# Fitting a helical minibinder to a DUF3291 protein

The binder in this study covered a surface with two main regions on a DUF3291 domain-containing protein from Alphaproteobacteria. In one, helices presented acidic side chains beside a small nonpolar patch. In the other, a proline lay near a loop bearing tryptophan and charged residues. All structures and binding effects described here were computed rather than measured.

Target sequence: MTDYLVTYDFKDGASKQWEEFVDCAEAEGLLYVFHGTSKLFRLTNTTLWGVFSDIDAATAAFDKALSVAEKAVGRKIVLEKRFIAAIPTWSIRSDKNKAPESRWTKSTKFETCRAHQKNDPFFAY

Starting binder, 64 residues: NRGKEMEEKIRELPEAIRILLDRFARWVRRTARAGELSDEAYRAEYEAMLEAIRVNIEDVEALQ

Modelled complex:
């Protein structure tokens, strides 16, 4: 299990495709809230991360999220760019950062991020 | 510092609630379209949304 980063661009389309996609991505284990050393950070738009066994698993999660989002918006979502890489190390800065809240701190960094993404509008898209 | 933080949270509360409601509405629509919306799933997601709203309100109250 390794951390992966995904960055992507979609062609302009349905007005809700971006928000719908990140909701669907969260269900597949791709988040826009990232756990730094001691704080949570909001990643830039069109950038997600997750924990996967290999790059094929990360790619499959992205592809499923896109397929489900297309069905939800009722139109094709045109993928213009995508980059997926393992991230064994990182350096992060975000204007939207704060310490994890105890009520949403879970046993893993990933589940802590997921809980904050779902419950804390501070990080919202 | 505490008064400033309170003003900020009060000002942001309506938008925070709108975000949580919009997310729930999107989930309902998406789940219904997939044919997966059951009474049990709806209630669970509804209660989760209400808890998130409650927590945001409590954050403002804790600063008073």

The binder's first helix ran from target Pro121, past the acidic Glu19, Glu20 and Asp23, to the patch formed by Cys24, Val68 and Ala72. Its second helix faced target Arg103, Trp104, Asn119 and Pro121. Each mutant was made from, and compared with, the parent sequence, meaning the best design up to that point.

## 1. I19M/R29M/A52L

I19M/R29M/A52L was predicted to impair binding and was dropped. In the parent sequence, Ile19 on the first helix rested against target Pro121 and Ala124, and binder Arg29 formed a salt bridge with target Glu20. Ala52, on the binder's second helix, met target Asn119. The mutant could not be placed reliably on the target, so a lost charge pair and crowding by leucine remained only possible explanations.

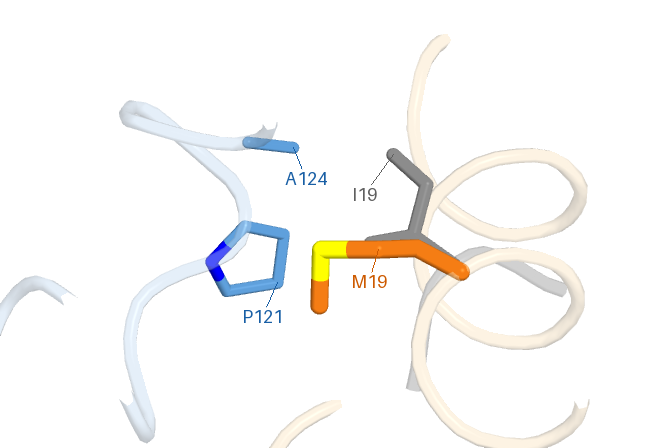
I19M beside target Pro121 and Ala124, with the old side chain in gray, the new one in orange and target residues in blue. These views use one predicted model apiece and draw its polar contacts as dashes; some don't hold up in repeat predictions, and the text doesn't count them.

## 2. L20K/A52L/D59E

The edits L20K/A52L/D59E also impaired predicted binding and were not kept. Binder Leu20 had lain against target Pro121, and binder Asp59 had paired with target Arg103. No dependable complex emerged. Lysine may have suited the nonpolar proline ring poorly, but its effect could not be separated from the larger side chains at binder positions 52 and 59.

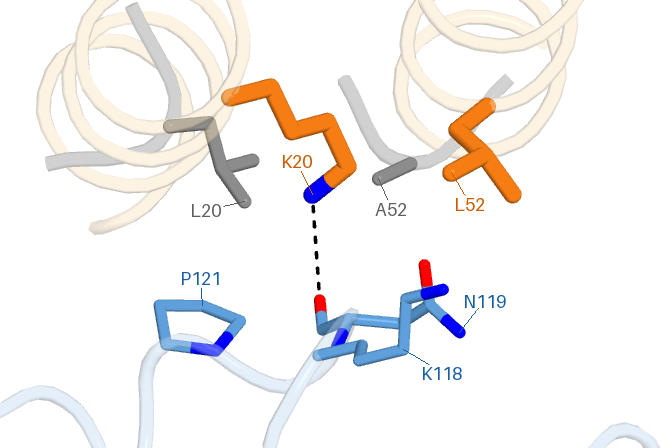
L20K and A52L near target Lys118, Asn119 and Pro121.

## 3. A16M

A16M alone was predicted to impair binding, so alanine stayed. The methyl group of binder Ala16 had touched target Pro121. With methionine the binder's placement became uncertain, suggesting that this spot had little room for a long side chain, even a nonpolar one.

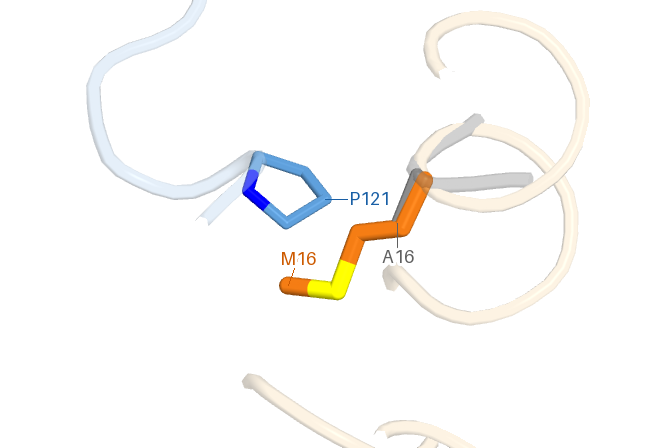
A16M next to target Pro121.

## 4. R33L/V55A

R33L/V55A was predicted to improve binding, and this mutant became the parent sequence. On the binder's first helix, Arg33 had hydrogen-bonded to the backbone of target Ala72, whereas leucine only grazed target Lys71 and Ala72. On the second, Ala55 kept valine's contacts with target Arg103 and Trp104. The hydrogen bond thus appeared dispensable. Alanine favors helices more than valine does and may have steadied the binder, although neither edit was tested alone.

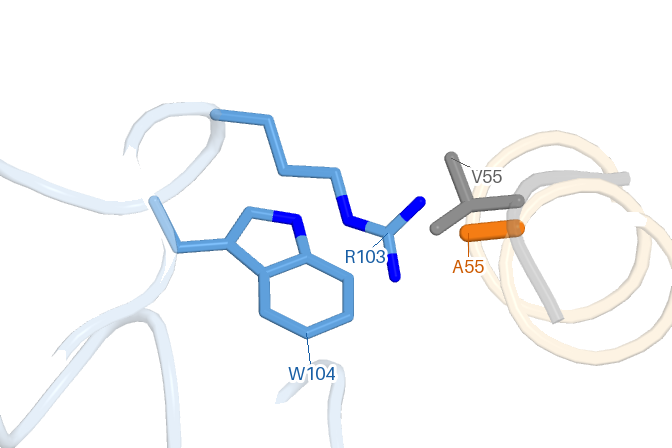
V55A with target Arg103 and Trp104.

## 5. A16G/R30W

With A16G/R30W, predicted binding was greatly impaired, and the parent sequence stood. Binder Arg30 had formed a salt bridge with target Glu20 while lying against target Cys24, Val68 and Ala72. Arginine suits such a site because it carries a charge at the end of a hydrocarbon stem. Tryptophan lacks that charge, and glycine at binder position 16 removed the methyl group facing target Pro121. Either edit could explain why the mutant found no clear position.

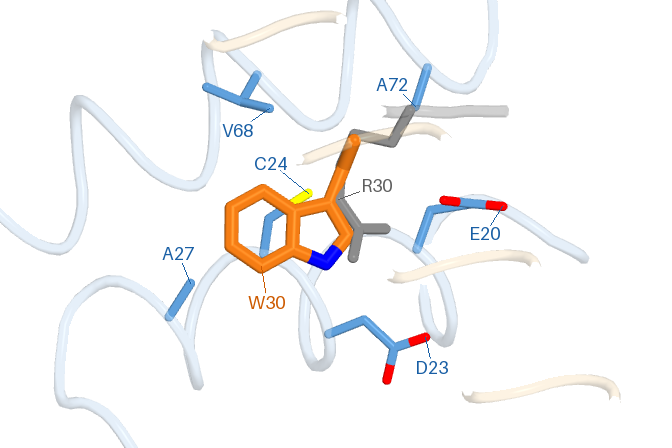
R30W among target Glu20, Asp23, Cys24, Ala27, Val68 and Ala72.

## 6. R26A/R30L

R26A/R30L was predicted to impair binding severely and was discarded. Binder Arg26, a helical turn from Arg30, had paired with target Asp23 and leaned on target Glu20. The mutant gave no trustworthy pose. Leucine could in principle cover the nonpolar patch, but neither replacement could answer the target's negative charges, which was a likely cause.

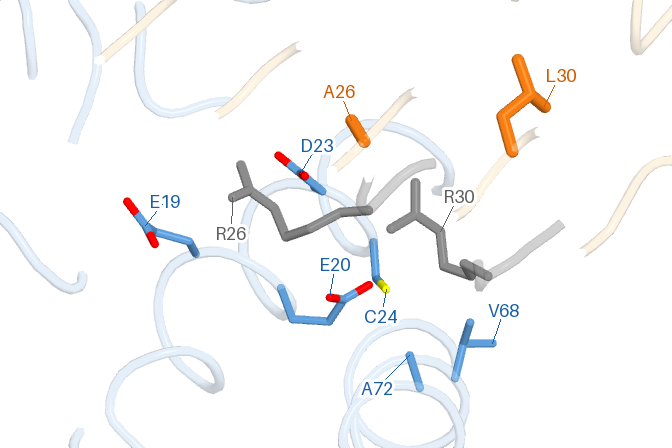
R26A and R30L, overlaid on the parent's pose, near target Glu19, Glu20, Asp23, Cys24, Val68 and Ala72.

## 7. R26E

The single edit R26E sharply impaired predicted binding and was rejected. It put a carboxylate where binder Arg26 had paired with target Asp23, and the complex was no longer well defined. Attraction had probably turned into repulsion from the target's acidic cluster.

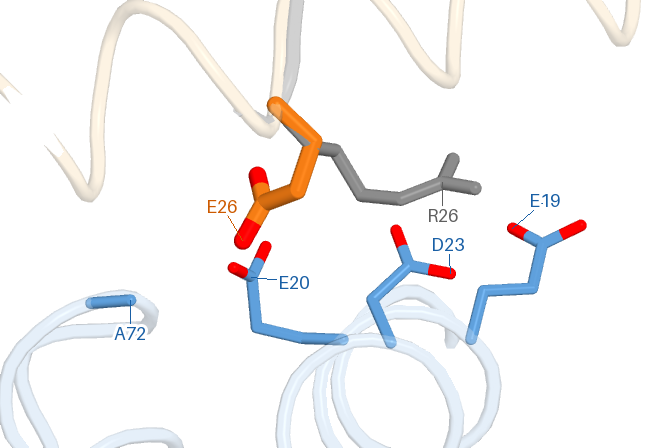
R26E, overlaid on the parent's pose, with target Glu19, Glu20, Asp23 and Ala72.

## 8. Y46R

Y46R was predicted to improve binding and joined R33L/V55A in the parent sequence. Neither tyrosine nor arginine at this second-helix position touched the target consistently, but contacts shifted elsewhere. Salt bridges appeared between binder Asp22 and target Lys16, and between binder Arg23 and target Asp23. Binder Arg26 moved its packing from target Glu20 to Glu19.

Meanwhile, binder Ala55 lost touch with target Trp104, and binder Asp59 no longer sat near the like charge of target Glu101. The benefit seemed indirect, perhaps reflecting a more positive binder facing an acidic surface.

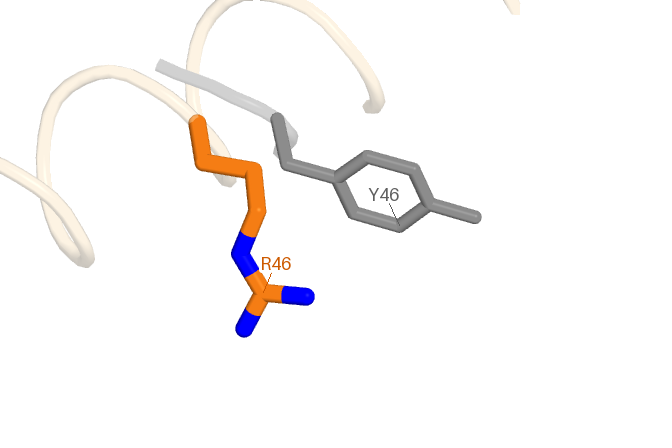
Y46R, with the parent overlaid on the mutant's pose and no target residue near enough to draw.

## 9. R30H/L33K

Predicted binding was strongly impaired by R30H/L33K, and neither edit was retained. Binder Leu33 had only brushed target Lys71 and Ala72, whereas binder Arg30 had engaged both target Glu20 and the nonpolar patch. Histidine, shorter and mostly neutral, was unlikely to do both jobs, and the new lysine might have repelled target Lys71. There was no reliable structure to distinguish these possibilities.

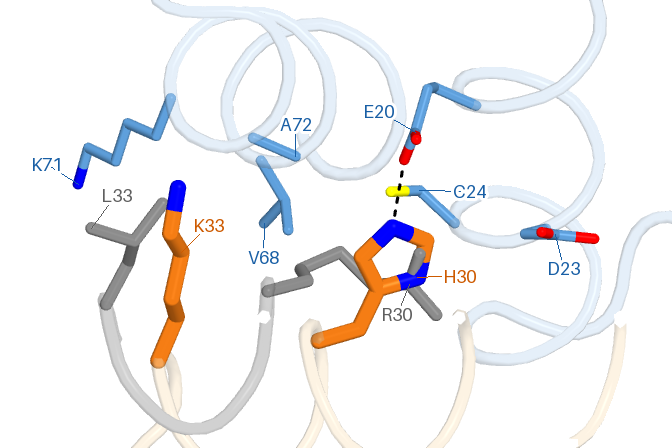
R30H and L33K near target Glu20, Asp23, Cys24, Val68, Lys71 and Ala72.

## 10. N56R

N56R was predicted to impair binding greatly, leaving the parent sequence unchanged. On the binder's second helix, Asn56 had hydrogen-bonded to the backbone of target Asn119 and touched target Pro121. Arginine is longer and charged, so it might have disturbed that arrangement, but the mutant's placement was too uncertain to reveal a cause.

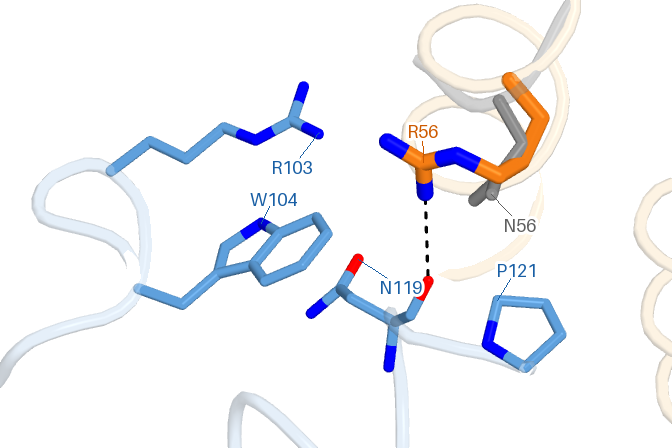
N56R with target Arg103, Trp104, Asn119 and Pro121.

## 11. M6L/N56R/D59E

M6L/N56R/D59E likewise impaired predicted binding severely and was set aside. Binder Met6 had made no lasting contact with the target. The other edits altered binder Asn56, which had met target Asn119 and Pro121, and binder Asp59, which had paired with target Arg103. Glutamate preserved the charge while lengthening the side chain, but without a credible pose no edit could be singled out.

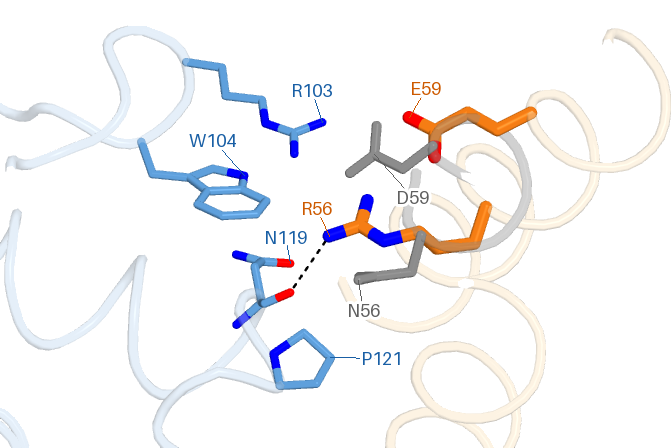
N56R and D59E beside target Arg103, Trp104, Asn119 and Pro121.

## 12. A16K/R23A/R29H

For A16K/R23A/R29H the prediction was greatly impaired binding, so the parent sequence was kept. Binder Arg23 had formed a salt bridge with target Asp23, along with hydrogen bonds to target Tyr32 and the backbone of Gln117 and Lys118. Alanine's side chain could supply none of these. The mutant also placed lysine where binder Ala16 had met target Pro121, and replaced binder Arg29, by then hydrogen-bonded to the backbone of target Ala72. Any of these changes might have contributed to its ill-defined placement.

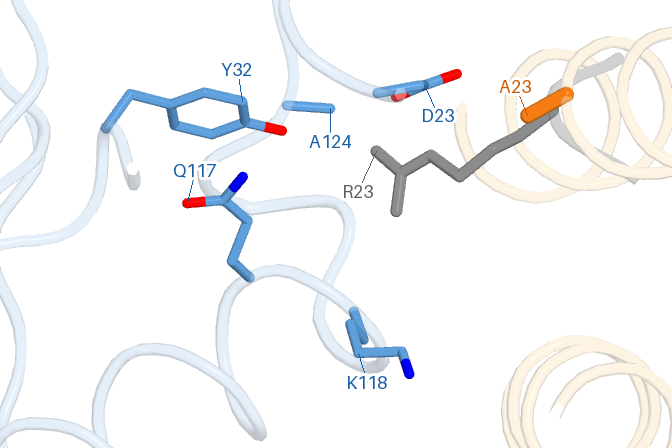
R23A, overlaid on the parent's pose, with target Asp23, Tyr32, Gln117, Lys118 and Ala124.

## 13. M6L/E8R/N56R

M6L/E8R/N56R was predicted to improve binding, and all three edits entered the parent sequence. Binder Arg56 gave up asparagine's hydrogen bond to target Asn119 but still touched target Pro121. It also formed salt bridges with target Glu101 and Asp120, despite the nearby positive charge of target Lys98.

Target Arg103 exchanged binder Asp59 for Glu51 as a partner, and binder Ala55 settled against target Arg103 and Trp104. The salt bridges from binder Asp22 to target Lys16 and from binder Glu45 to target Lys118 disappeared.

Binder positions 6 and 8, early in the first helix, made no consistent target contact before or after. Yet N56R had greatly impaired predicted binding both alone and with M6L/D59E. Its value therefore seemed to depend on the rest of the sequence, possibly on the charge reversal E8R, although the contacts did not explain how.

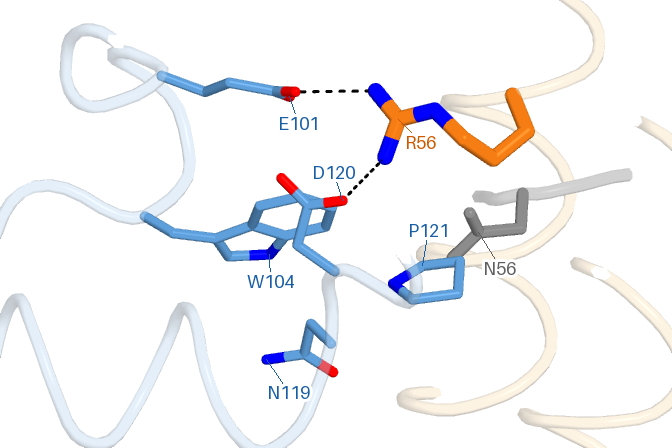
N56R among target Glu101, Trp104, Asn119, Asp120 and Pro121.

## 14. R29N/R30I

R29N/R30I greatly impaired predicted binding and was not carried forward. By this stage binder Arg29 only skimmed target Ala72, while binder Arg30 still joined target Glu20 and the nonpolar patch. Isoleucine's lack of charge and reach was the likelier reason that no convincing complex formed, though the edits were not separated.

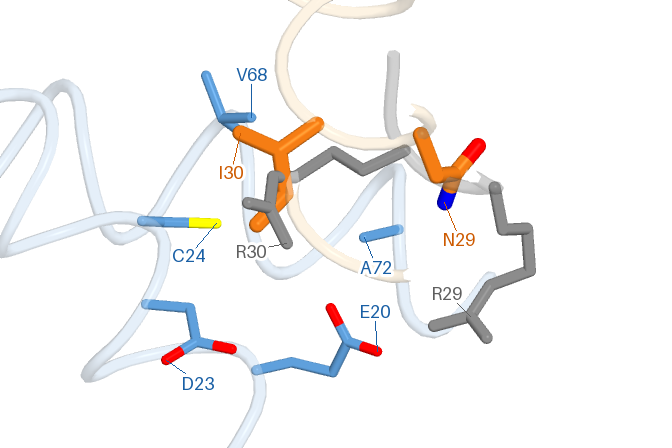
R29N and R30I near target Glu20, Asp23, Cys24, Val68 and Ala72.

## 15. R23W/R29F/R30K

The combination R23W/R29F/R30K was predicted to impair binding strongly and was dropped. Binder Arg23 had rested on target Lys118 and hydrogen-bonded to its backbone. Aromatic rings replaced this arginine and binder Arg29, and the pose became unreliable. Lysine kept a positive charge at the position facing target Glu20, but the accompanying edits obscured whether it could stand in for arginine.

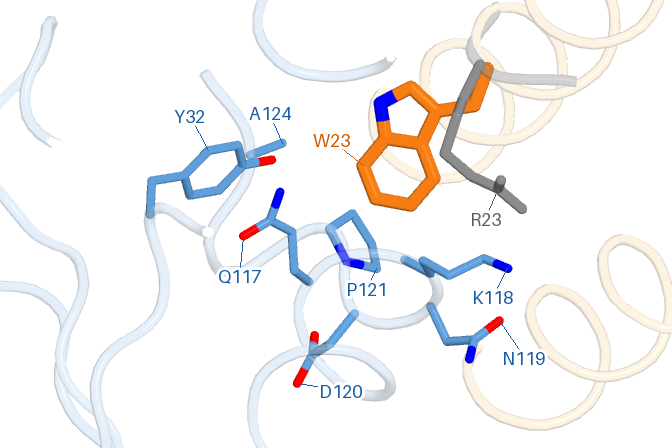
R23W, overlaid on the parent's pose, with target Tyr32, Gln117, Lys118, Asn119, Asp120, Pro121 and Ala124.

## 16. L20A/A52S

L20A/A52S severely impaired predicted binding, and the parent sequence remained. Binder Leu20 had nestled against target Asn119 and Pro121, whereas alanine made no steady contact. Binder Ser52 kept alanine's contact with target Asn119 but lost that with Trp104, and binder Ile19 came away from target Pro121. New contacts from binder Arg26 to target Glu20 and from binder Glu45 to target Lys118 did not compensate. This suggested that nonpolar packing around the proline and tryptophan mattered more than an added salt bridge.

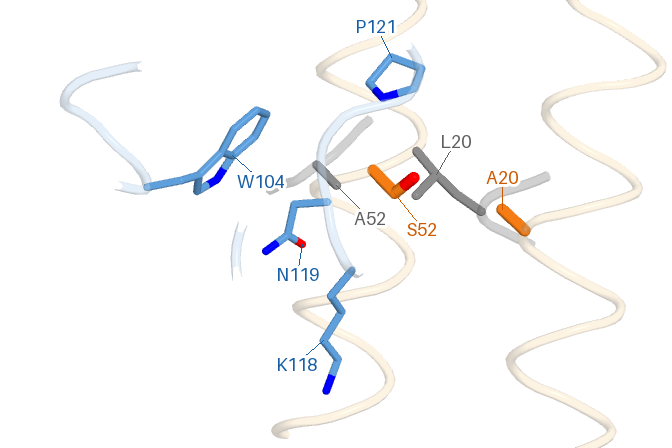
L20A and A52S beside target Trp104, Lys118, Asn119 and Pro121.

## 17. A48D

A48D was predicted to impair binding greatly and was rejected. Ala48, on the binder's second helix, had only just reached target Asn119, yet aspartate left the binder without a clear position. The larger, charged group may have been crowded or partly cut off from water. A light contact evidently did not make a position free to vary.

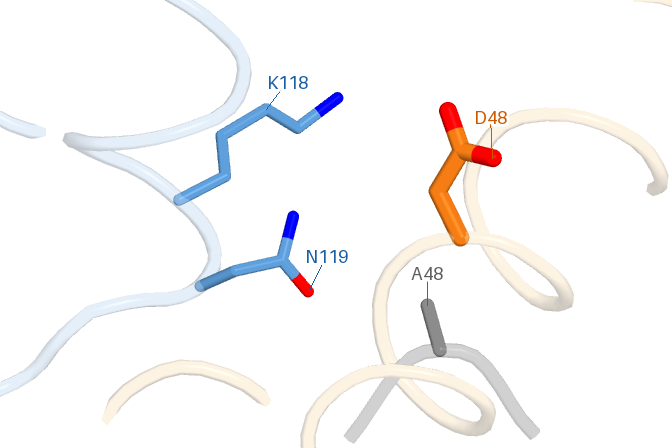
A48D next to target Lys118 and Asn119.

## 18. R26K

With R26K, predicted binding was sharply impaired, so arginine stayed. Binder Arg26 had lain against target Glu19 and formed salt bridges with it and with target Asp23. Lysine preserved the charge but yielded no dependable complex. Together with R26E, this implied that the site needed both positive charge and arginine's broad guanidinium group, which can span neighboring carboxylates.

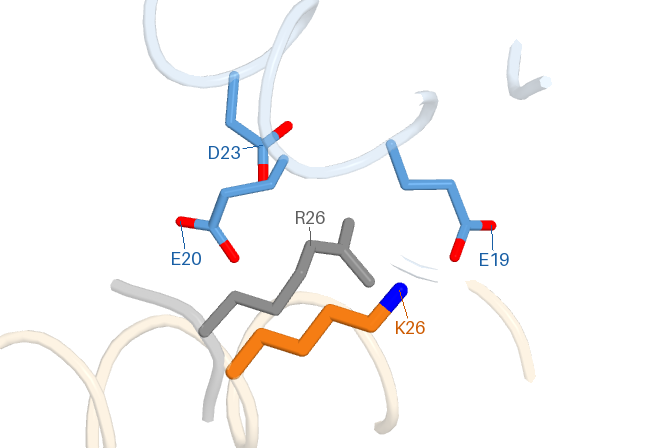
R26K, overlaid on the parent's pose, with target Glu19, Glu20 and Asp23.

## The final design and what the target favored

The best design was mutant 13, carrying M6L/E8R/R33L/Y46R/V55A/N56R relative to the start. It was predicted to bind far better than the starting binder, and its interface was modelled with confidence.

Final sequence: NRGKELERKIRELPEAIRILLDRFARWVRRTALAGELSDEAYRAEREAMLEAIRARIEDVEALQ

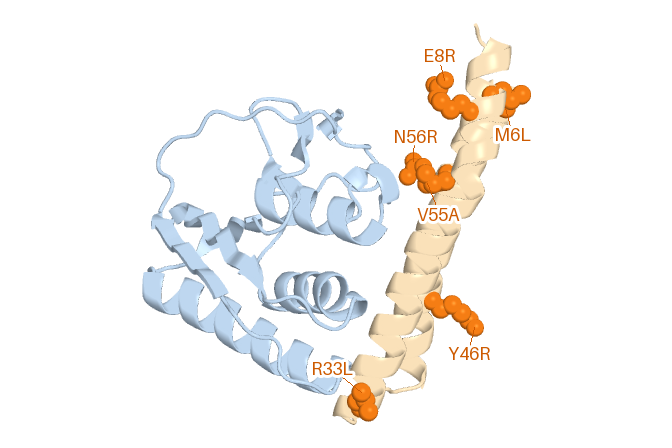
The whole final complex, with the target in pale blue, the binder in pale orange and side chains that differ from the start as orange spheres.

On the binder's first helix, the predictions favored arginine at position 26, facing target Glu19 and Asp23, and at position 30, joining target Glu20 to the patch of Cys24, Val68 and Ala72. Binder Arg23 added a hydrogen bond to the backbone of target Lys118. The evidence was most direct for position 26, since the others were only edited in combination.

Around target Pro121 and Trp104, the predictions favored closely sized nonpolar side chains: binder Ile19 and Leu20 for reach, and alanine at binder positions 16, 48, 52 and 55. Charged residues on the second helix completed the interface, with binder Glu51 and Glu58 pairing with target Arg103. Binder Arg56 reached target Glu101 and Asp120, but was favored only alongside M6L/E8R.

The predictions argued against replacing the arginines at binder positions 23, 26 and 30, even with lysine at 26. They also disfavored bulk at position 16, a carboxylate at position 48, and thinning the nonpolar cover over the target's proline and tryptophan.